# Changing a nanobody against 4a-hydroxytetrahydrobiopterin dehydratase

The target is 4a-hydroxytetrahydrobiopterin dehydratase from Burkholderiales.

Target sequence: MNAPHTSCDQHARVPVLDITAIATHLNRVPQWKIEDERLTRSFHFSTAAEAAVFVNRVAAMAESCNHHPRVDWWKRDVTLELYTHKSNGLTVRDFEFAETCDPLSEAIA

Starting nanobody, numbered sequentially along the chain: QVQLQESGGGLVQPGGSLRLSCAASGSNIGDLIFGWYRQPPGKQREWVATIRNPDQTDYADSVKGRFAISRDNAKNTVYLQMNDLKPEDTAVYYCNAFHNGSLSWGQGTQVTVSS

Structure prediction before any mutation:
Amino acid sequence: MNAPHTSCDQHARVPVLDITAIATHLNRVPQWKIEDERLTRSFHFSTAAEAAVFVNRVAAMAESCNHHPRVDWWKRDVTLELYTHKSNGLTVRDFEFAETCDPLSEAIA
Amino acid sequence: QVQLQESGGGLVQPGGSLRLSCAASGSNIGDLIFGWYRQPPGKQREWVATIRNPDQTDYADSVKGRFAISRDNAKNTVYLQMNDLKPEDTAVYYCNAFHNGSLSWGQGTQVTVSS
């Protein structure tokens, strides 16, 4: 099975995206938005326990990729904000992380 | 929808300077991210510069140290100061803006660097 595994390549130099590139990548994650120059999505779960499972899966992925979103969890709601601090802007790594989060959330719901 | 209008292009000698303006209009335009792009003759459009809040700027390597992007939020206008112009800077210059997931483009202004 020849699957792409480069989404977590933390050794690659990653430039800040220009706004045309941001617009293109945003089409791949239509439930996410740019808010305060952060790539942001809120997730709602049926129970707080399900929200906790999602937070734990996000944390595990963040550690594996060495790329950490801001995670705001309150009751059944989780909001993620993505930004690449080393580059001082949004990069493809933010969008790749977002793409992976969507199916993680749907596997729980 | 944001509308954009570029101005300030023209003919200039090598080593000269120009300032391009991009006037933005439309509702709710206070938190736009702006960019400048250029299309040299017979080539694809390429990125030049970006300005983000609160005035963070990024530049293509080919223009660093010669071009400066800035904005005047009171006038809803973005500028591109182009110094030490070279023949390879000849292009149609476009501004664009990103707002609410949508990308808007201006019509372009011609810059020609020639002796």

All structures and effects described here are computed predictions, and none has been checked by experiment.

## Round 1: G101R

G101R, in the nanobody's CDR3, is expected to enhance affinity. Glycine only grazes target L26. Arginine lies against target L26, P30 and K33 and hydrogen-bonds to the backbone of L26, V29 and W32, probably because its guanidinium group suits exposed carbonyl oxygens. Next door, binder N100 gains packing against target K33 and a backbone hydrogen bond with I34. This design becomes the baseline.

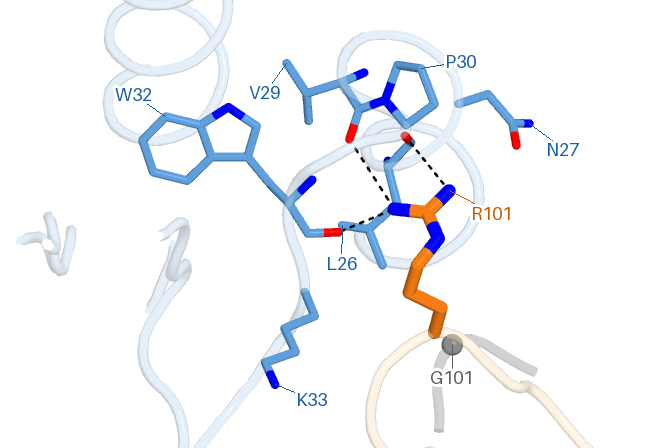
G101R near target L26, V29, P30, W32 and K33, with the old side chain gray, the new one orange and target residues blue. These views use one predicted model apiece and draw its polar contacts as dashes; some don't hold up in repeat predictions, and the text doesn't count them.

## Round 2: I33M

I33M, in CDR1, brings a predicted gain. Both side chains touch target I19 and E37, while binder N96 and L103 lose their packing against I19. The contacts do not explain the gain, though flexible, unbranched methionine may fit the space more comfortably. M33 joins R101 in the baseline.

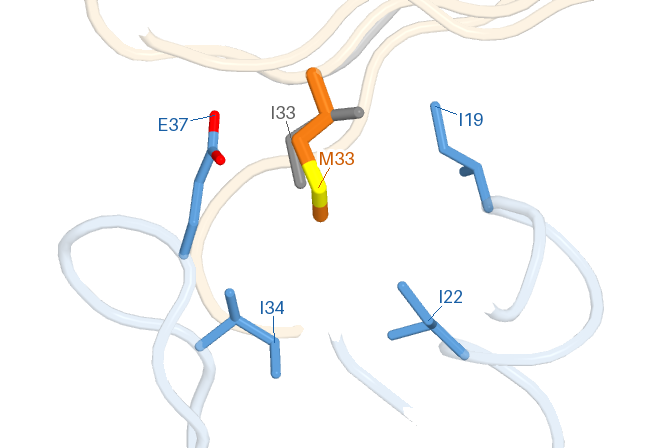
I33M beside target I19, I22, I34 and E37.

## Round 3: R52F

R52F, in CDR2, is computed to be strongly unfavorable. The baseline's arginine rests against target E37 and hydrogen-bonds to the backbone of N88. Phenylalanine offers neither a positive charge nor a side-chain hydrogen-bond donor, a likely mismatch for these polar loops. The variant has no reliable modelled pose, so its contacts are unknown. R52 stays.

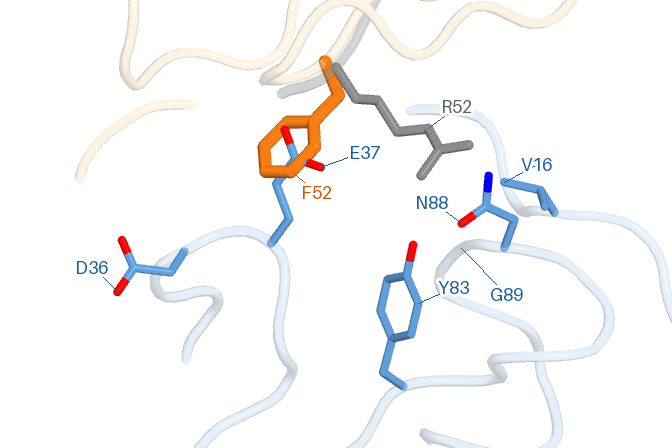
R52F, overlaid on the baseline's pose, near target E37, Y83 and N88.

## Round 4: L103D

With L103D in CDR3, the nanobody is expected to be a much weaker binder. Leucine packs against A23 on the target's helix, whereas aspartate only brushes I19 and A23. A short, charged side chain probably covers this nonpolar patch poorly and is costly to shield from water. The baseline keeps L103.

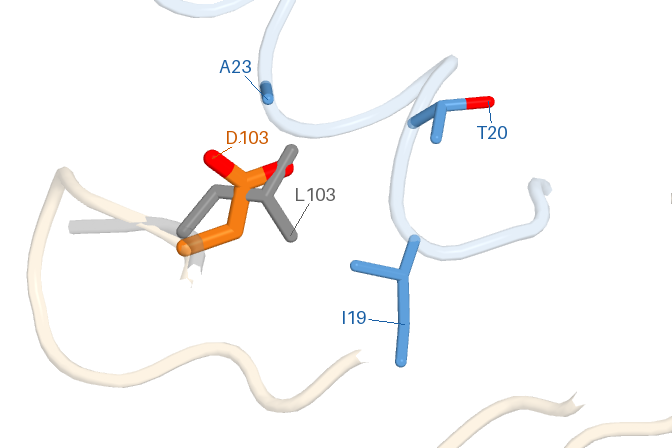
L103D facing target I19, T20 and A23.

## Round 5: G35M

G35M, at the end of CDR1, gives a large predicted loss. Glycine makes only slight contact with target I19, and the methionine variant cannot be placed on the target with confidence. A sparse contact need not mean spare room: a long side chain here may crowd I19 or the nanobody's own residues. G35 is retained.

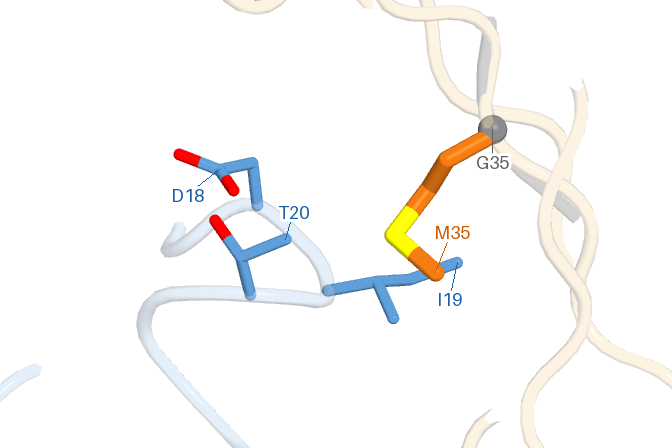
G35M, superimposed on the baseline's pose, beside target D18, I19 and T20.

## Round 6: N100V

N100V, in CDR3, leaves predicted affinity about the same. Like asparagine, valine packs against target K33 and keeps the backbone-to-backbone hydrogen bond with I34, which needs no particular side chain. Elsewhere, binder N96 and L103 regain contact with target I19, N96 hydrogen-bonds to T20, and binder T50 loses contact with I19. The baseline is unchanged.

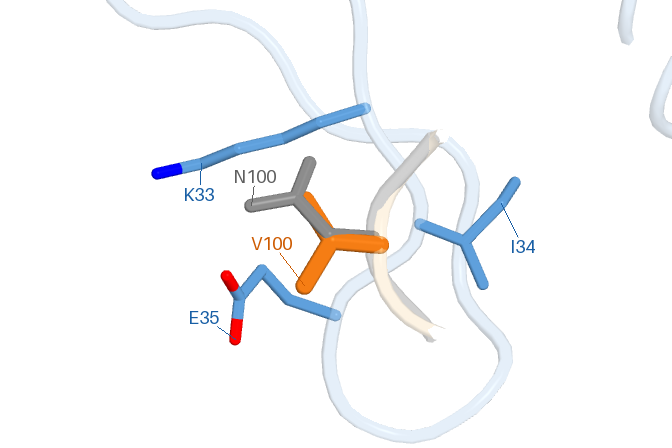
N100V along target K33, I34 and E35.

## Round 7: N53S+N100G

N53S+N100G, in CDR2 and CDR3 respectively, is computed to be roughly neutral. Serine preserves the hydrogen bond from the binder's backbone at position 53 to target E37. Glycine gives up the packing against target K33 but still bonds to I34, and binder N96 picks up contact with I19. Both positions seem to work mainly through their backbones. Neither change is carried forward.

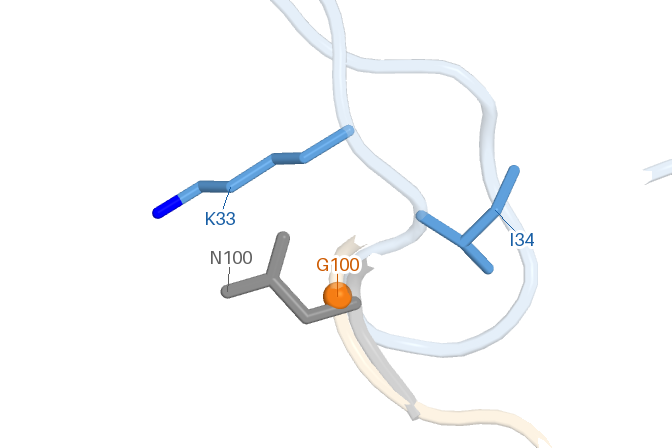
The N100G change beside target K33 and I34.

## Round 8: F98I+N100H

F98I+N100H, both in CDR3, is expected to make a stronger binder. Phenylalanine touches target I19, I22, A23, L26 and I34, while the smaller isoleucine touches only I19 and A23. Histidine keeps asparagine's contacts with target K33 and I34, and binder N96 gains packing against I19.

A compact side chain may let CDR3 settle better against the helix, but the contacts give no clear explanation, and neither change is tested alone. Both enter the baseline.

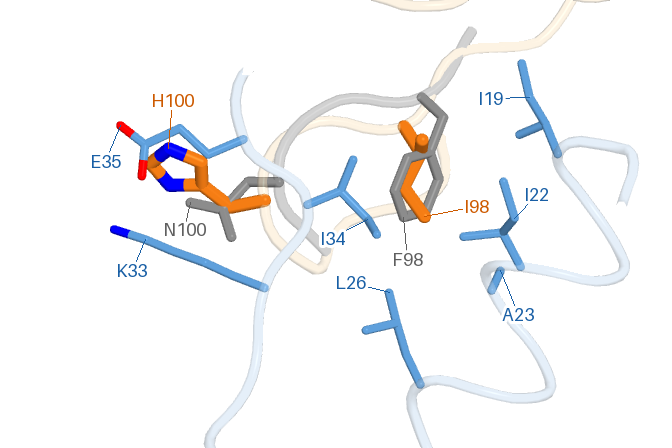
F98I+N100H with target I19, I22, A23, L26, K33 and I34.

## Round 9: R52K

R52K makes little difference to predicted affinity. Lysine reproduces arginine's packing against target E37 and its hydrogen bond to the N88 backbone. It also forms a salt bridge with E37, while binder Q56 loses a hydrogen bond to N88. Either long, positive side chain appears to suit this CDR2 site, and the baseline keeps arginine.

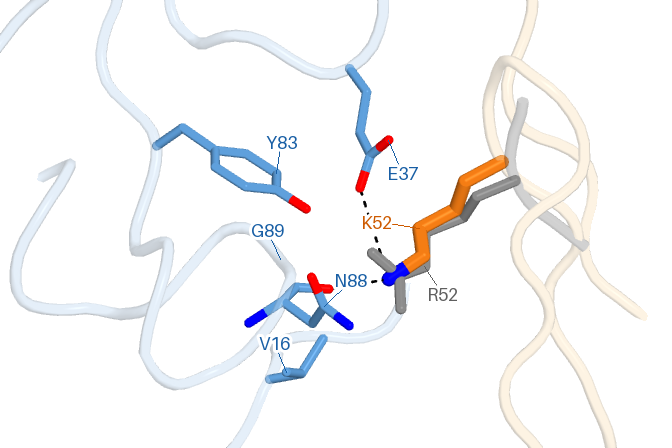
R52K near target E37, Y83 and N88.

## Round 10: R101Y

R101Y is expected to reduce affinity. Tyrosine packs against target W32 and K33, but arginine's hydrogen bonds to the backbone of L26, V29 and W32 disappear, along with its packing against L26 and P30. Binder I98 gains contact with target I22 and L26. The loss suggests that hydrogen bonding at the helix's end matters more than aromatic bulk. R101 remains.

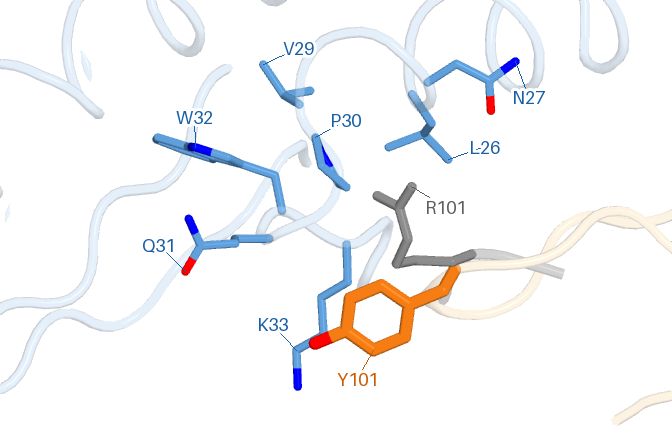
R101Y among target L26, V29, P30, W32 and K33.

## Round 11: R52Y

For R52Y, the predicted loss is large. No dependable pose emerges to show what replaces arginine's contacts with target E37 and N88. Tyrosine can donate a hydrogen bond, yet like phenylalanine it fares badly, whereas lysine is tolerated. The site therefore seems to favor positive charge, flexibility or both. The change is dropped.

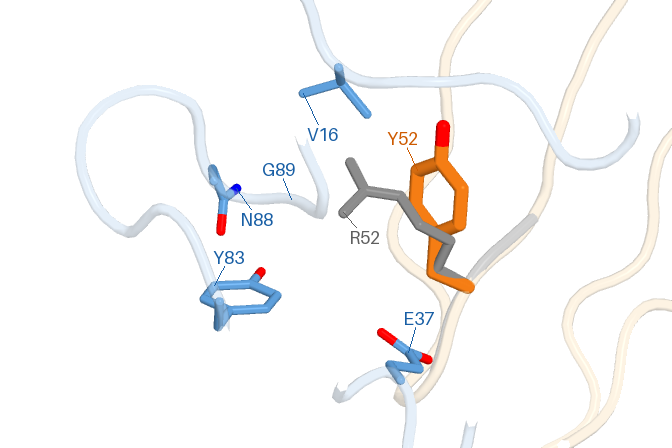
R52Y, laid over the baseline's pose, near target E37, Y83 and N88.

## Round 12: H100G

H100G is computed to have almost no effect. Removing the side chain ends the packing against target K33, while the backbone hydrogen bond with I34 survives. Histidine thus seems to add little, which points indirectly to F98I as the useful change in round 8. The baseline retains H100.

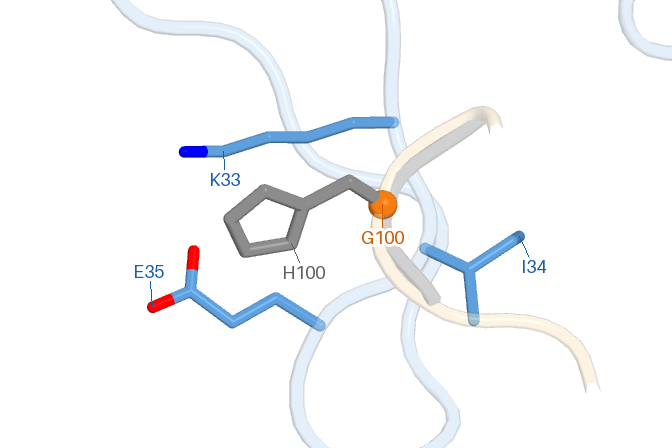
H100G next to target K33, I34 and E35.

## Round 13: I98Y

I98Y is expected to reduce affinity sharply. Tyrosine keeps isoleucine's contacts with target I19 and A23 and reaches L26, and binder Y37 and N96 gain hydrogen bonds to T20. However, N96 loses contact with target I19, and H100 loses both its packing against K33 and its backbone bond with I34.

Phenylalanine allowed that bond, so the ring alone is unlikely to be responsible. The added hydroxyl may fit this nonpolar surface poorly and push CDR3 away from the strand. I98 stays.

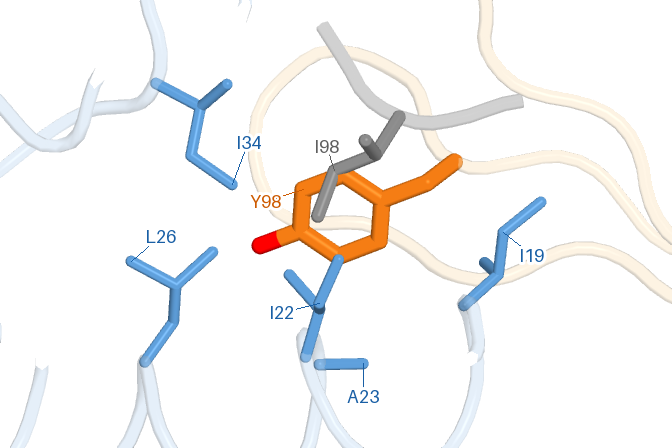
I98Y against target I19, I22, A23, L26 and I34.

## Round 14: G35V

The G35V variant is expected to be a far weaker binder. Glycine lightly touches target I19, and with valine the modelled placement becomes too uncertain to interpret. Valine is shorter than methionine but branches close to the backbone, so crowding is a plausible cause for both. The baseline keeps glycine.

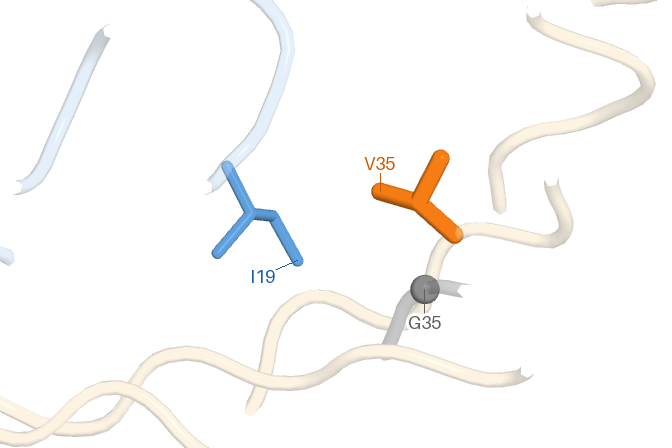
G35V, overlaid on the baseline's pose, next to target I19.

## Round 15: M33H

M33H is computed to be highly unfavorable. In the current baseline, methionine packs against target I19, I22 and E37. Histidine retains I19 and E37 but misses I22, and binder R52 loses its packing against E37. A rigid, polar ring probably suits the isoleucine surface less well than a pliable, nonpolar chain. M33 is kept.

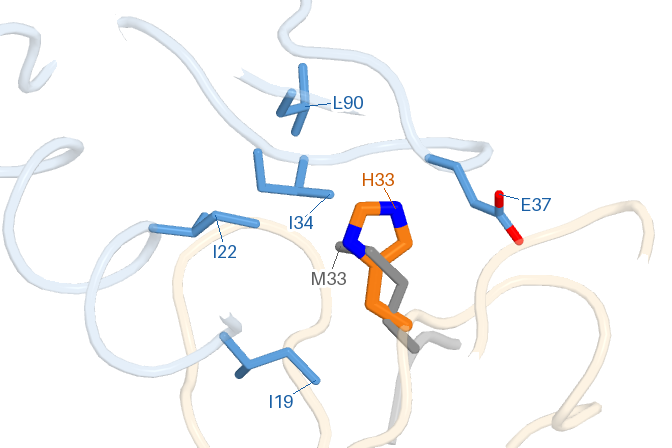
M33H near target I19, I22, I34 and E37.

## Round 16: G35S+H100N

G35S+H100N produces a predicted loss. Serine, like glycine, just brushes target I19, and asparagine keeps histidine's contacts with K33 and I34, so the contacts do not account for the result. Given the tolerance at binder position 100 and the other losses at 35, serine is the likelier cause, although it is not tested alone. Neither change is adopted.

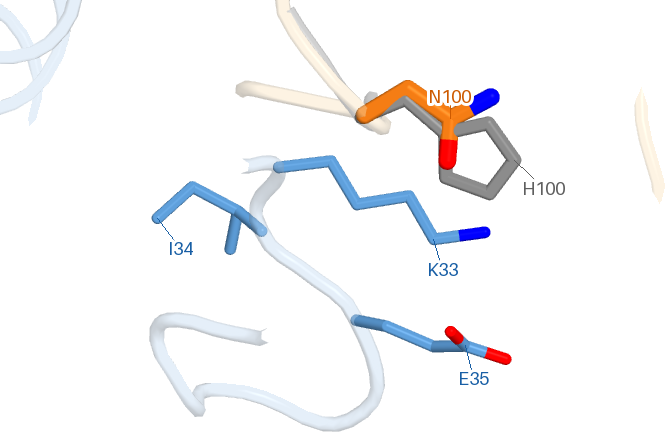
The H100N change alongside target K33, I34 and E35.

## The final design

The best design overall is the baseline from round 8, carrying I33M+F98I+N100H+G101R. It shows a large predicted gain over the starting nanobody, and its interface is modelled with confidence.

Final sequence: QVQLQESGGGLVQPGGSLRLSCAASGSNIGDLMFGWYRQPPGKQREWVATIRNPDQTDYADSVKGRFAISRDNAKNTVYLQMNDLKPEDTAVYYCNAIHHRSLSWGQGTQVTVSS

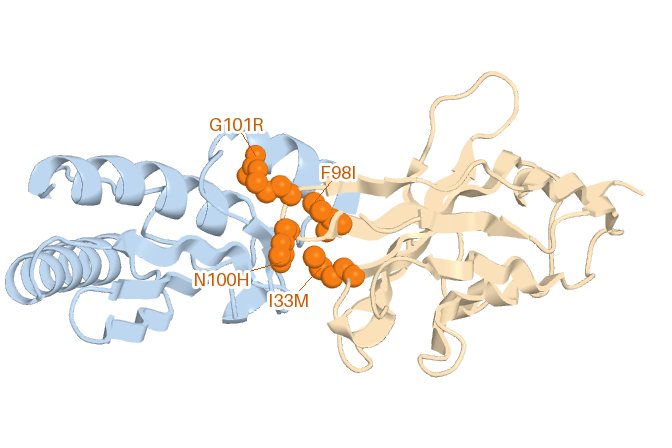
The final complex, with the target pale blue, the nanobody pale orange and side chains that differ from the start as orange spheres.

## What this target wants from a binder

The predictions favor nonpolar side chains against the target helix bearing I19, I22 and A23: flexible methionine at binder position 33, compact isoleucine at 98 and leucine at 103. Binder Y37, W47, N96 and W105, which are never varied, complete the contact with target D18 through T20.

Around that patch, long, positive side chains are preferred. Binder R101 hydrogen-bonds to the target backbone at L26, V29 and W32, while arginine or lysine at binder 52 meets target E37 and N88. Binder position 100 accepts varied side chains, with its backbone bonded to target I34 in every tolerated variant.

The predictions argue against aromatic rings at binder 52, tyrosine at 101, and polar or charged groups on the nonpolar patch, such as H33, Y98 or D103. They also favor leaving binder G35 alone, since every variant with a side chain there is computed to be worse.